# A helical minibinder against a peptidase M56 domain protein

The target is a peptidase M56 domain-containing protein from Candidatus Roizmanbacteria. Its site is a largely hydrophobic surface assembled from helices, strands and loops.

Target sequence: MKLTTNIKPKIGLWKFLPKIISTKTAQCIYPFIFLPEDIYKDLISLTPKPESVAVLLHEKVHLERQKRKGIILWIILYIISPKFRLNEELLAFKEQIKYLKKLNLTLDLELRAKRLSSWLYLWCISYKKALLELKKL

The starting binder, 87 residues long: MAGGLAALSELETLVAMEPELLRFVEILELATAILKAYLAKKAAESYRRGDYERYRGYADLYDETDALLDRVRELRRRVRREARRRQ

Predicted starting complex, target first:
Amino acid sequence: MKLTTNIKPKIGLWKFLPKIISTKTAQCIYPFIFLPEDIYKDLISLTPKPESVAVLLHEKVHLERQKRKGIILWIILYIISPKFRLNEELLAFKEQIKYLKKLNLTLDLELRAKRLSSWLYLWCISYKKALLELKKL
Amino acid sequence: MAGGLAALSELETLVAMEPELLRFVEILELATAILKAYLAKKAAESYRRGDYERYRGYADLYDETDALLDRVRELRRRVRREARRRQ
Repeated sequence: MKLTTNIKPKIGLWKFLPKIISTKTAQCIYPFIFLPEDIYKDLISLTPKPESVAVLLHEKVHLERQKRKGIILWIILYIISPKFRLNEELLAFKEQIKYLKKLNLTLDLELRAKRLSSWLYLWCISYKKALLELKKL
Repeated sequence: MAGGLAALSELETLVAMEPELLRFVEILELATAILKAYLAKKAAESYRRGDYERYRGYADLYDETDALLDRVRELRRRVRREARRRQ
């Protein structure tokens, strides 16, 4: 698919950063979206995987919300407020689920609930509560 | 290829051609510094509460975040020197 110029692959000097940042995760820092190289390459291919498109849609939610709130305030709140972090991620997961549902695909809610209750999201919510929230989407 | 030398050469090229890397590094430094302070606070709270499993989790993340902050600050300094040299 064709991507706007603000969507960038994590190549070259990104390898100077740890793998969790450079290779394994996507980030949105308004006005840019930074994607793992393998996801970026898949998106520009002839037949992108739905999972890669879902990652891009996830980050586009963050992009719009950062634009409205301002990037500095958004980052501060994302780090220090478990409620804000959870809400921002649930909004992004909602768009992923909406897209995948149109293709008769599902998002692995148990995996996301486990991640939300882990160190990756600073334990912002318990596993059981995360799973309940994700099922409402 | 030697990682450090090749990485420095690539950084100089990217700074000259892609201002988005400079923005990313500046924001990453800020976010990492805030995260470090937050993790220190959460580790101390967990320790006082007697929740030593959570304390260890926060303390381990603090150590990794501290190391990342040093690495990001070094990268930012290199990026800013190259930008100034071109002015």

All structures and effects here come from computation, and none from experiment. Each round modifies the current lead, initially the starting binder.

## Contacts along the two binder helices

Round 1. Swapped into the current lead, phenylalanine 24 to tyrosine and arginine 54 to lysine greatly impair predicted binding. On the first helix, Tyr24 keeps the packing against target Trp14, Ile29 and Phe34, adding Ile21 and a hydrogen bond to Gln27. On the second, Lys54 loses arginine's contact with target Trp123. Either replacement could be responsible.

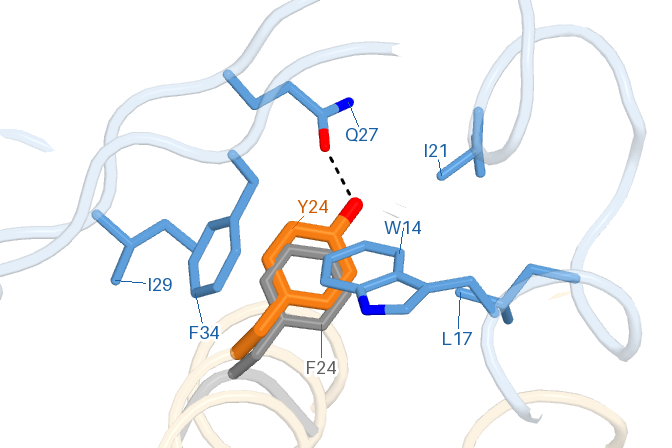
Phenylalanine 24 to tyrosine near target Trp14, Gln27, Ile29 and Phe34, with the old side chain gray, the new one orange and target residues blue. Only one of the repeated predictions is pictured each time, with dashes for its possible hydrogen bonds; the text follows the consensus of the predictions, so the two can differ.

Round 2. When arginine 71 to lysine is introduced into the second helix, predicted binding is essentially unchanged. Arginine packs on target Phe16 and hydrogen-bonds to its backbone, whereas lysine touches target Pro18. That hydrogen bond appears dispensable.

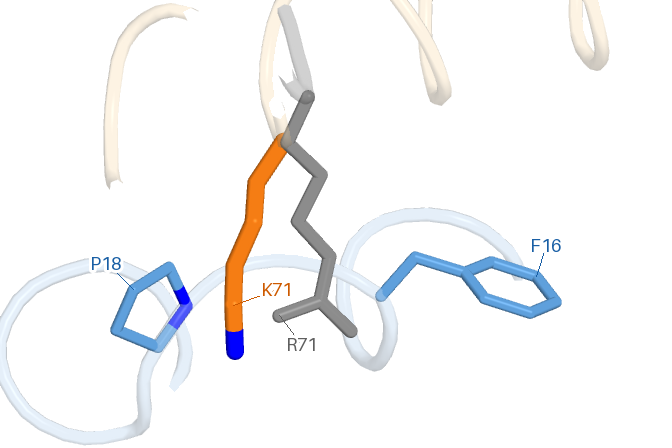
Arginine 71 to lysine, with target Phe16 and Pro18.

Round 3. The replacement is arginine 71 to phenylalanine, and the predicted hold is far looser. No reliable pose emerges. Since lysine is tolerated, this spot beside target Phe16 may suit a flexible, charged chain better than a rigid ring.

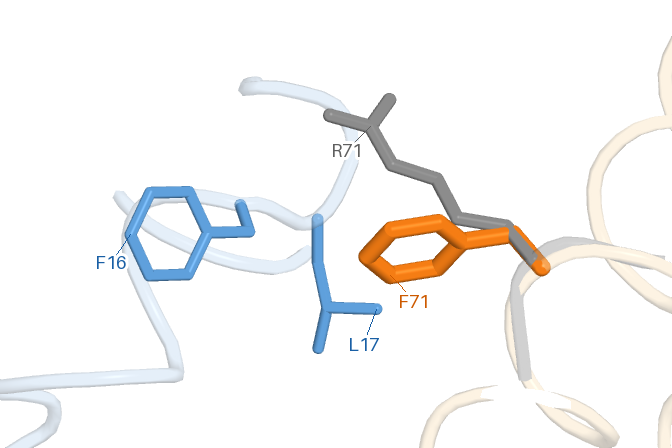
Arginine 71 to phenylalanine, with target Phe16 and Leu17.

Round 4. For this binder, leucine 30 to arginine with leucine 39 to alanine severely hinders predicted binding. In the lead's first helix, Leu30 rests on target Ile72 and Leu39 grazes target Leu122. The variant cannot be placed confidently. A charge against isoleucine could be costly, but the two effects are inseparable.

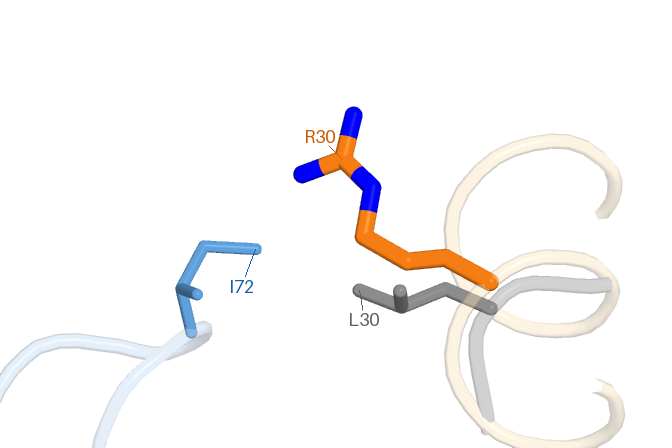
Leucine 30 to arginine, with target Ile72.

Round 5. Valine 15 to serine, in the first helix, is not predicted to alter binding. Neither side chain contacts the target consistently, and the starting binder remains the lead.

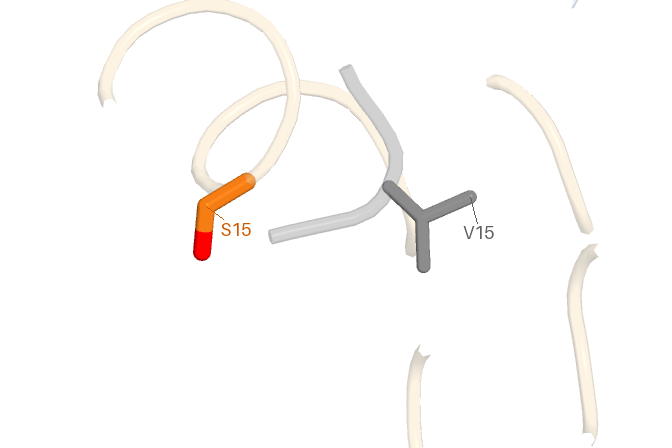
Valine 15 to serine, the old binder overlaid on the new pose, with no target residue near enough to draw.

Round 6. When leucine 39 to tryptophan is introduced, predicted binding is greatly weakened. Leucine only brushes target Leu122, so there might seem to be room, yet the variant has no dependable pose. The bulky ring may crowd that loop.

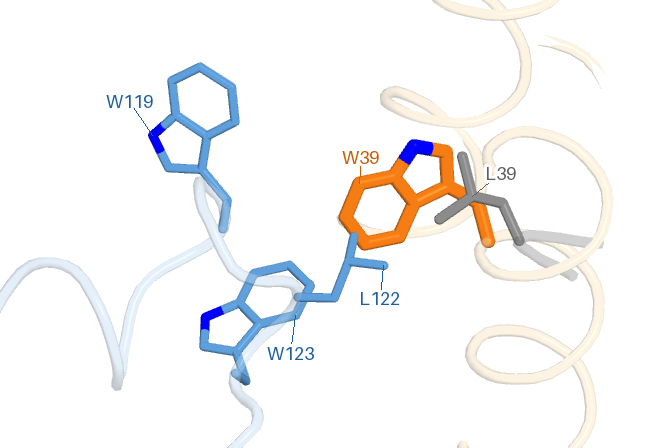
Leucine 39 to tryptophan, overlaid on the earlier pose, with target Trp119, Leu122 and Trp123.

Round 7. The replacements are leucine 21 to methionine and leucine 68 to tyrosine, and the predicted hold is tighter. The pose shifts: first-helix residue 21 moves from target Leu13 to Phe34, and second-helix residue 68 from target Pro18 and Ile21 to Phe16 and Leu17. Binder Glu18 gains a salt bridge to target Lys8, while binder Ile27 and Ile34 reach target Ile71 and Ile76. Binder Arg23 and Leu75 lose some packing. Both new side chains suit nonpolar neighbors, and neither can be credited alone. This pair is carried forward.

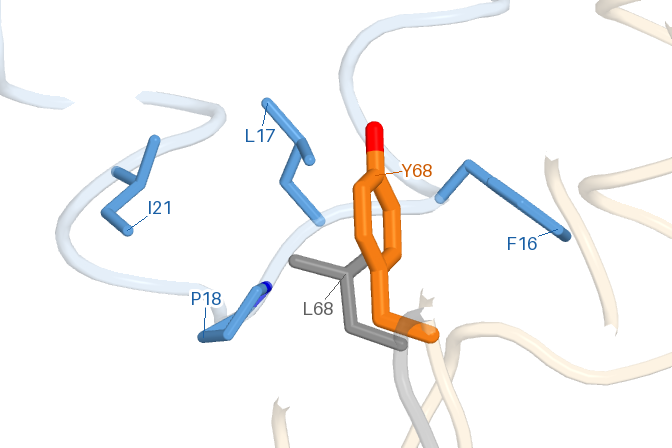
Leucine 68 to tyrosine, with target Phe16, Leu17, Pro18 and Ile21.

## The target's isoleucine-rich helix

Round 8. Valine 15 to serine together with leucine 30 to phenylalanine helps predicted binding, and both join the lead. Ser15 still makes no lasting contact. Phe30 extends leucine's packing on target Ile72 to Ile75 and Ile76, although binder Ile34 loses Ile76. Because serine alone was neutral earlier, the broad ring covering this nonpolar ridge probably explains the gain.

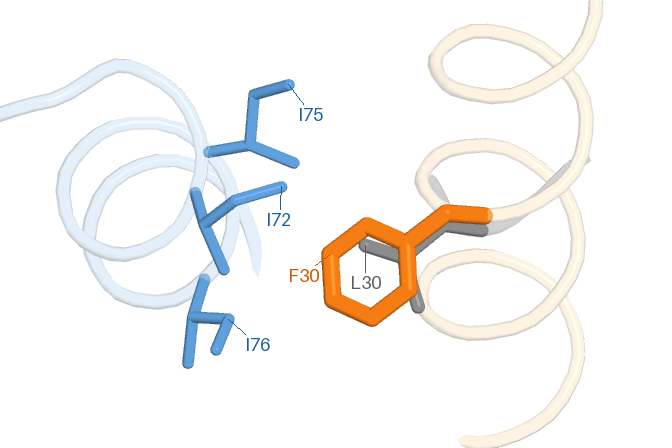
Leucine 30 to phenylalanine, with target Ile72, Ile75 and Ile76.

Round 9. Swapped into the current lead, isoleucine 27 to threonine and arginine 54 to leucine sharply impair predicted binding. The original residues pack on target Ile71 and Trp123, respectively, and the variant's placement is uncertain. Threonine adds polarity at a nonpolar contact and leucine shortens the reach toward tryptophan, so either could contribute.

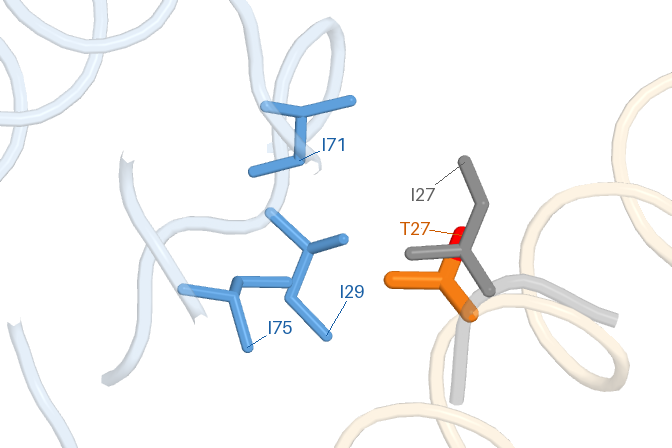
Isoleucine 27 to threonine, with target Ile29, Ile71 and Ile75.

## The strand edge and outlying positions

Round 10. When glutamate 18 to aspartate and glutamate 20 to valine enter the first helix, predicted binding is weakened. Asp18 loses the salt bridge to target Lys8, perhaps because it is shorter. Val20 touches target Phe32, as glutamate does. This pairing cannot apportion the loss.

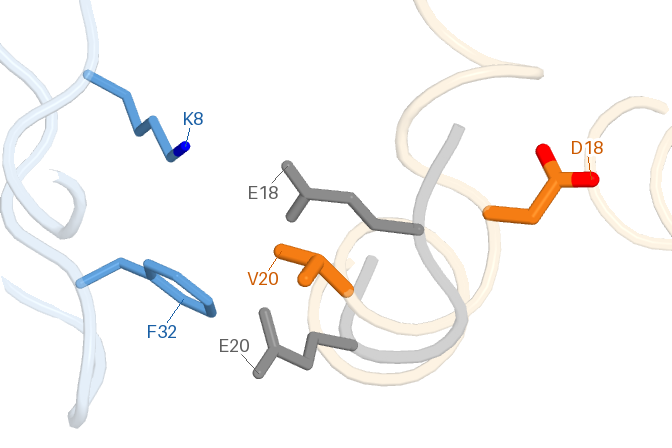
Glutamate 18 to aspartate and glutamate 20 to valine, with target Lys8 and Phe32.

Round 11. The replacement is alanine 44 to glycine, and the predicted hold is neither tighter nor looser. The pose shifts, but this first-helix position has no stable target contact with either residue. The lead keeps alanine.

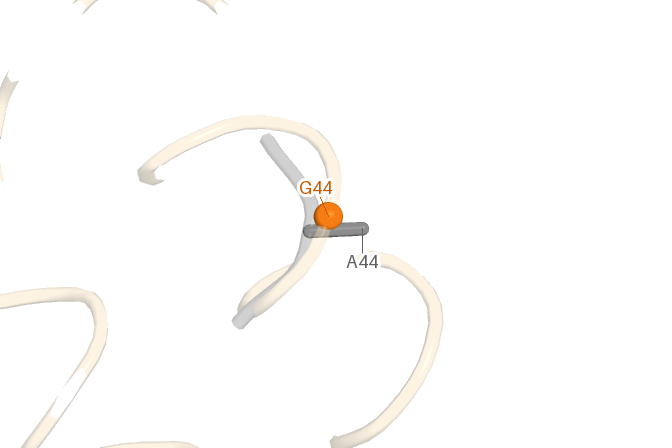
Alanine 44 to glycine, with no target residue near enough to draw.

Round 12. For this binder, glutamate 20 to alanine hinders predicted binding. In a shifted pose, Ala20 touches target Lys8 and Phe34 as well as Phe32. Binder Glu10 gains a salt bridge to target Lys15 and binder Leu35 reaches target Leu122, while binder Phe24 loses target Phe32. Added contacts evidently need not mean a better design.

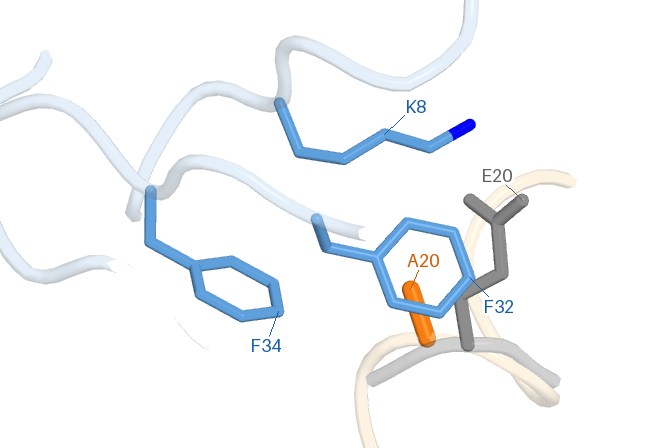
Glutamate 20 to alanine, the old binder overlaid on the new pose, with target Lys8, Phe32 and Phe34.

Round 13. Glutamate 20 to valine, on its own, impairs predicted binding. Contact with target Phe32 persists, the pose shifts, and binder Arg71 gains a hydrogen bond to the backbone of target Phe16. These contacts do not explain the decline. Both alanine and valine remove a negative charge near target Lys8, which may matter.

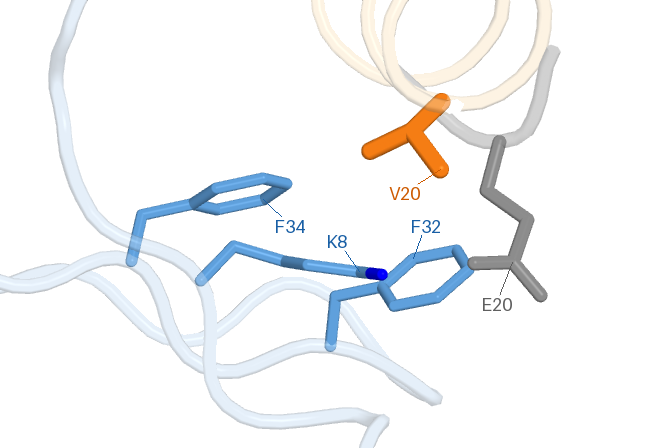
Glutamate 20 to valine, the old binder overlaid on the new pose, with target Lys8, Phe32 and Phe34.

## The second helix and the target's aromatic patches

Round 14. When glutamate 64 to valine is introduced, predicted binding is improved. Glutamate has no consistent partner, whereas valine packs on target Pro18, and the shifted pose brings binder Tyr68 onto target Leu13. A compact hydrophobic group plausibly suits the proline ring better than a carboxylate. Val64 joins the lead.

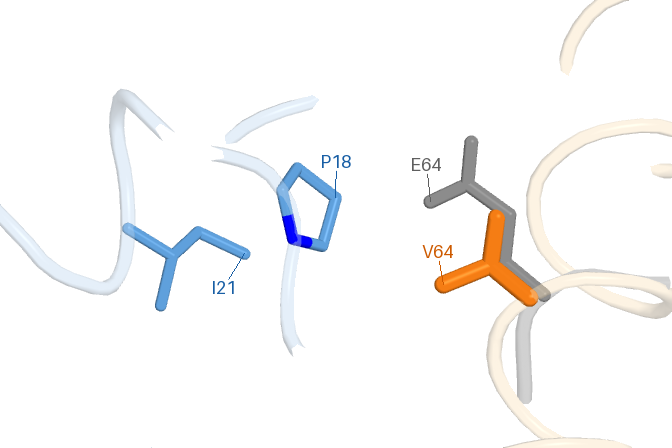
Glutamate 64 to valine, with target Pro18 and Ile21.

Round 15. The replacements are arginine 23 to alanine and leucine 75 to histidine, and the predicted hold is about the same. First-helix position 23 has no regular contact before or after, and His75 preserves leucine's packing on target Leu13 despite a shifted pose. Both positions seem tolerant, but neither replacement is kept.

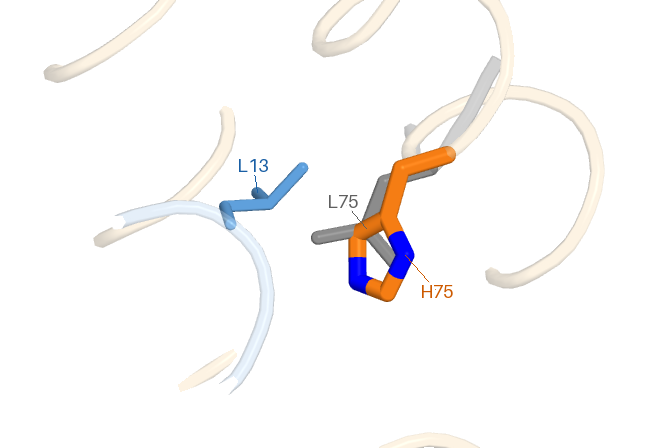
Leucine 75 to histidine, with target Leu13.

Round 16. Arginine 54 to alanine with tyrosine 68 to leucine strongly hinders predicted binding. Ala54 loses target Trp123. Tyr68 packs on target Leu13, Phe16 and Leu17 and hydrogen-bonds to the Leu13 backbone, while Leu68 returns to target Pro18 and Ile21. The shifted pose restores several starting contacts but separates binder Phe24, Ile27 and Ala31 from target Phe32, Ile71 and Ile75, respectively. Either replacement could drive the loss.

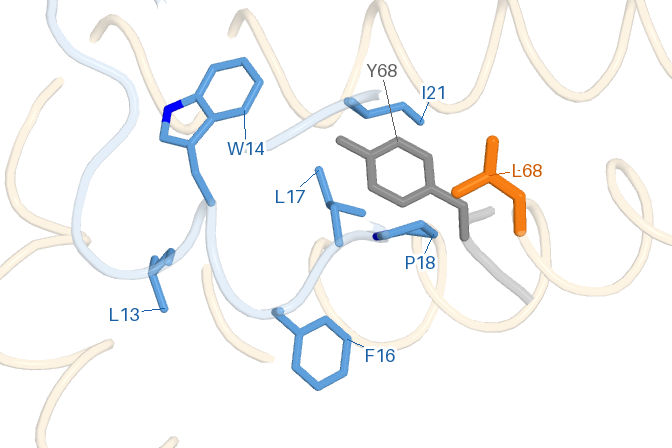
Tyrosine 68 to leucine, with target Leu13, Phe16, Leu17, Pro18 and Ile21.

Round 17. Swapped into the current lead, tyrosine 38 to tryptophan and arginine 54 to methionine greatly impair predicted binding. First-helix Trp38 still meets target Ile79, Ile80 and Leu122, and Met54 still meets target Trp123, but the binder adopts a different pose. The retained contacts leave the loss unexplained.

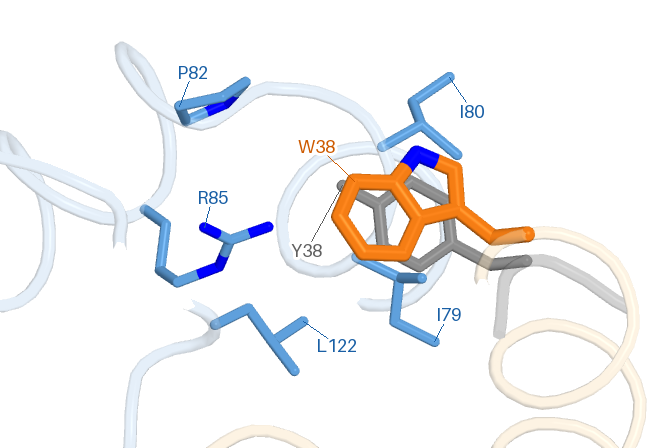
Tyrosine 38 to tryptophan, with target Ile79, Ile80 and Leu122.

## The assembled interface

The best design is the lead from round 14, carrying Ser15, Met21, Phe30, Val64 and Tyr68. It has a confidently modelled interface and is predicted to bind far better than the starting binder.

Its sequence: MAGGLAALSELETLSAMEPEMLRFVEILEFATAILKAYLAKKAAESYRRGDYERYRGYADLYDVTDAYLDRVRELRRRVRREARRRQ

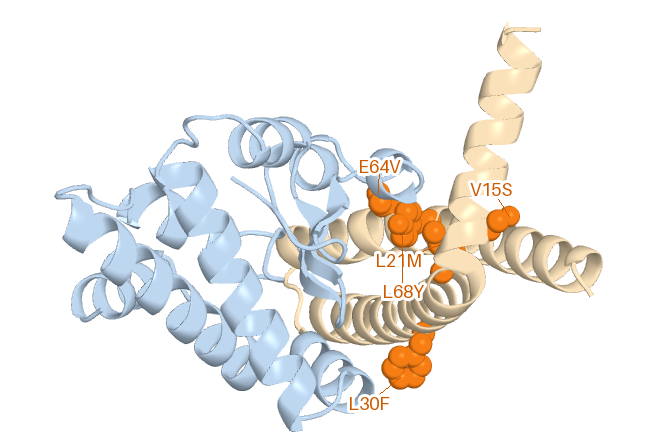
The final complex, with the target pale blue, the binder pale orange and side chains that differ from the start as orange spheres.

The predictions favor broad hydrophobic coverage. On the binder's first helix, Phe24 covers target Ile29, Phe32 and Phe34. Nonpolar Ile27, Phe30, Ala31, Ile34 and Leu35, with aromatic Tyr38, follow the target's isoleucine-rich helix, and phenylalanine appears preferable to leucine at 30.

On the second helix, the predictions favor a small hydrophobic residue at 64 against target Pro18, and the best design uses Tyr68 for both packing and a backbone hydrogen bond at target Leu13. Binder Arg54, Tyr58 and Leu61 gather around target Trp123. Keeping Arg54 is prudent: its guanidinium group can stack on an aromatic ring, and every variant lacking it fares much worse, though each carries a second replacement.

The predictions also favor keeping binder Glu20 over alanine or valine, and a flexible, positively charged residue at 71. They argue against phenylalanine at 71, tryptophan at 39 and, less certainly, polar residues facing the target's isoleucines.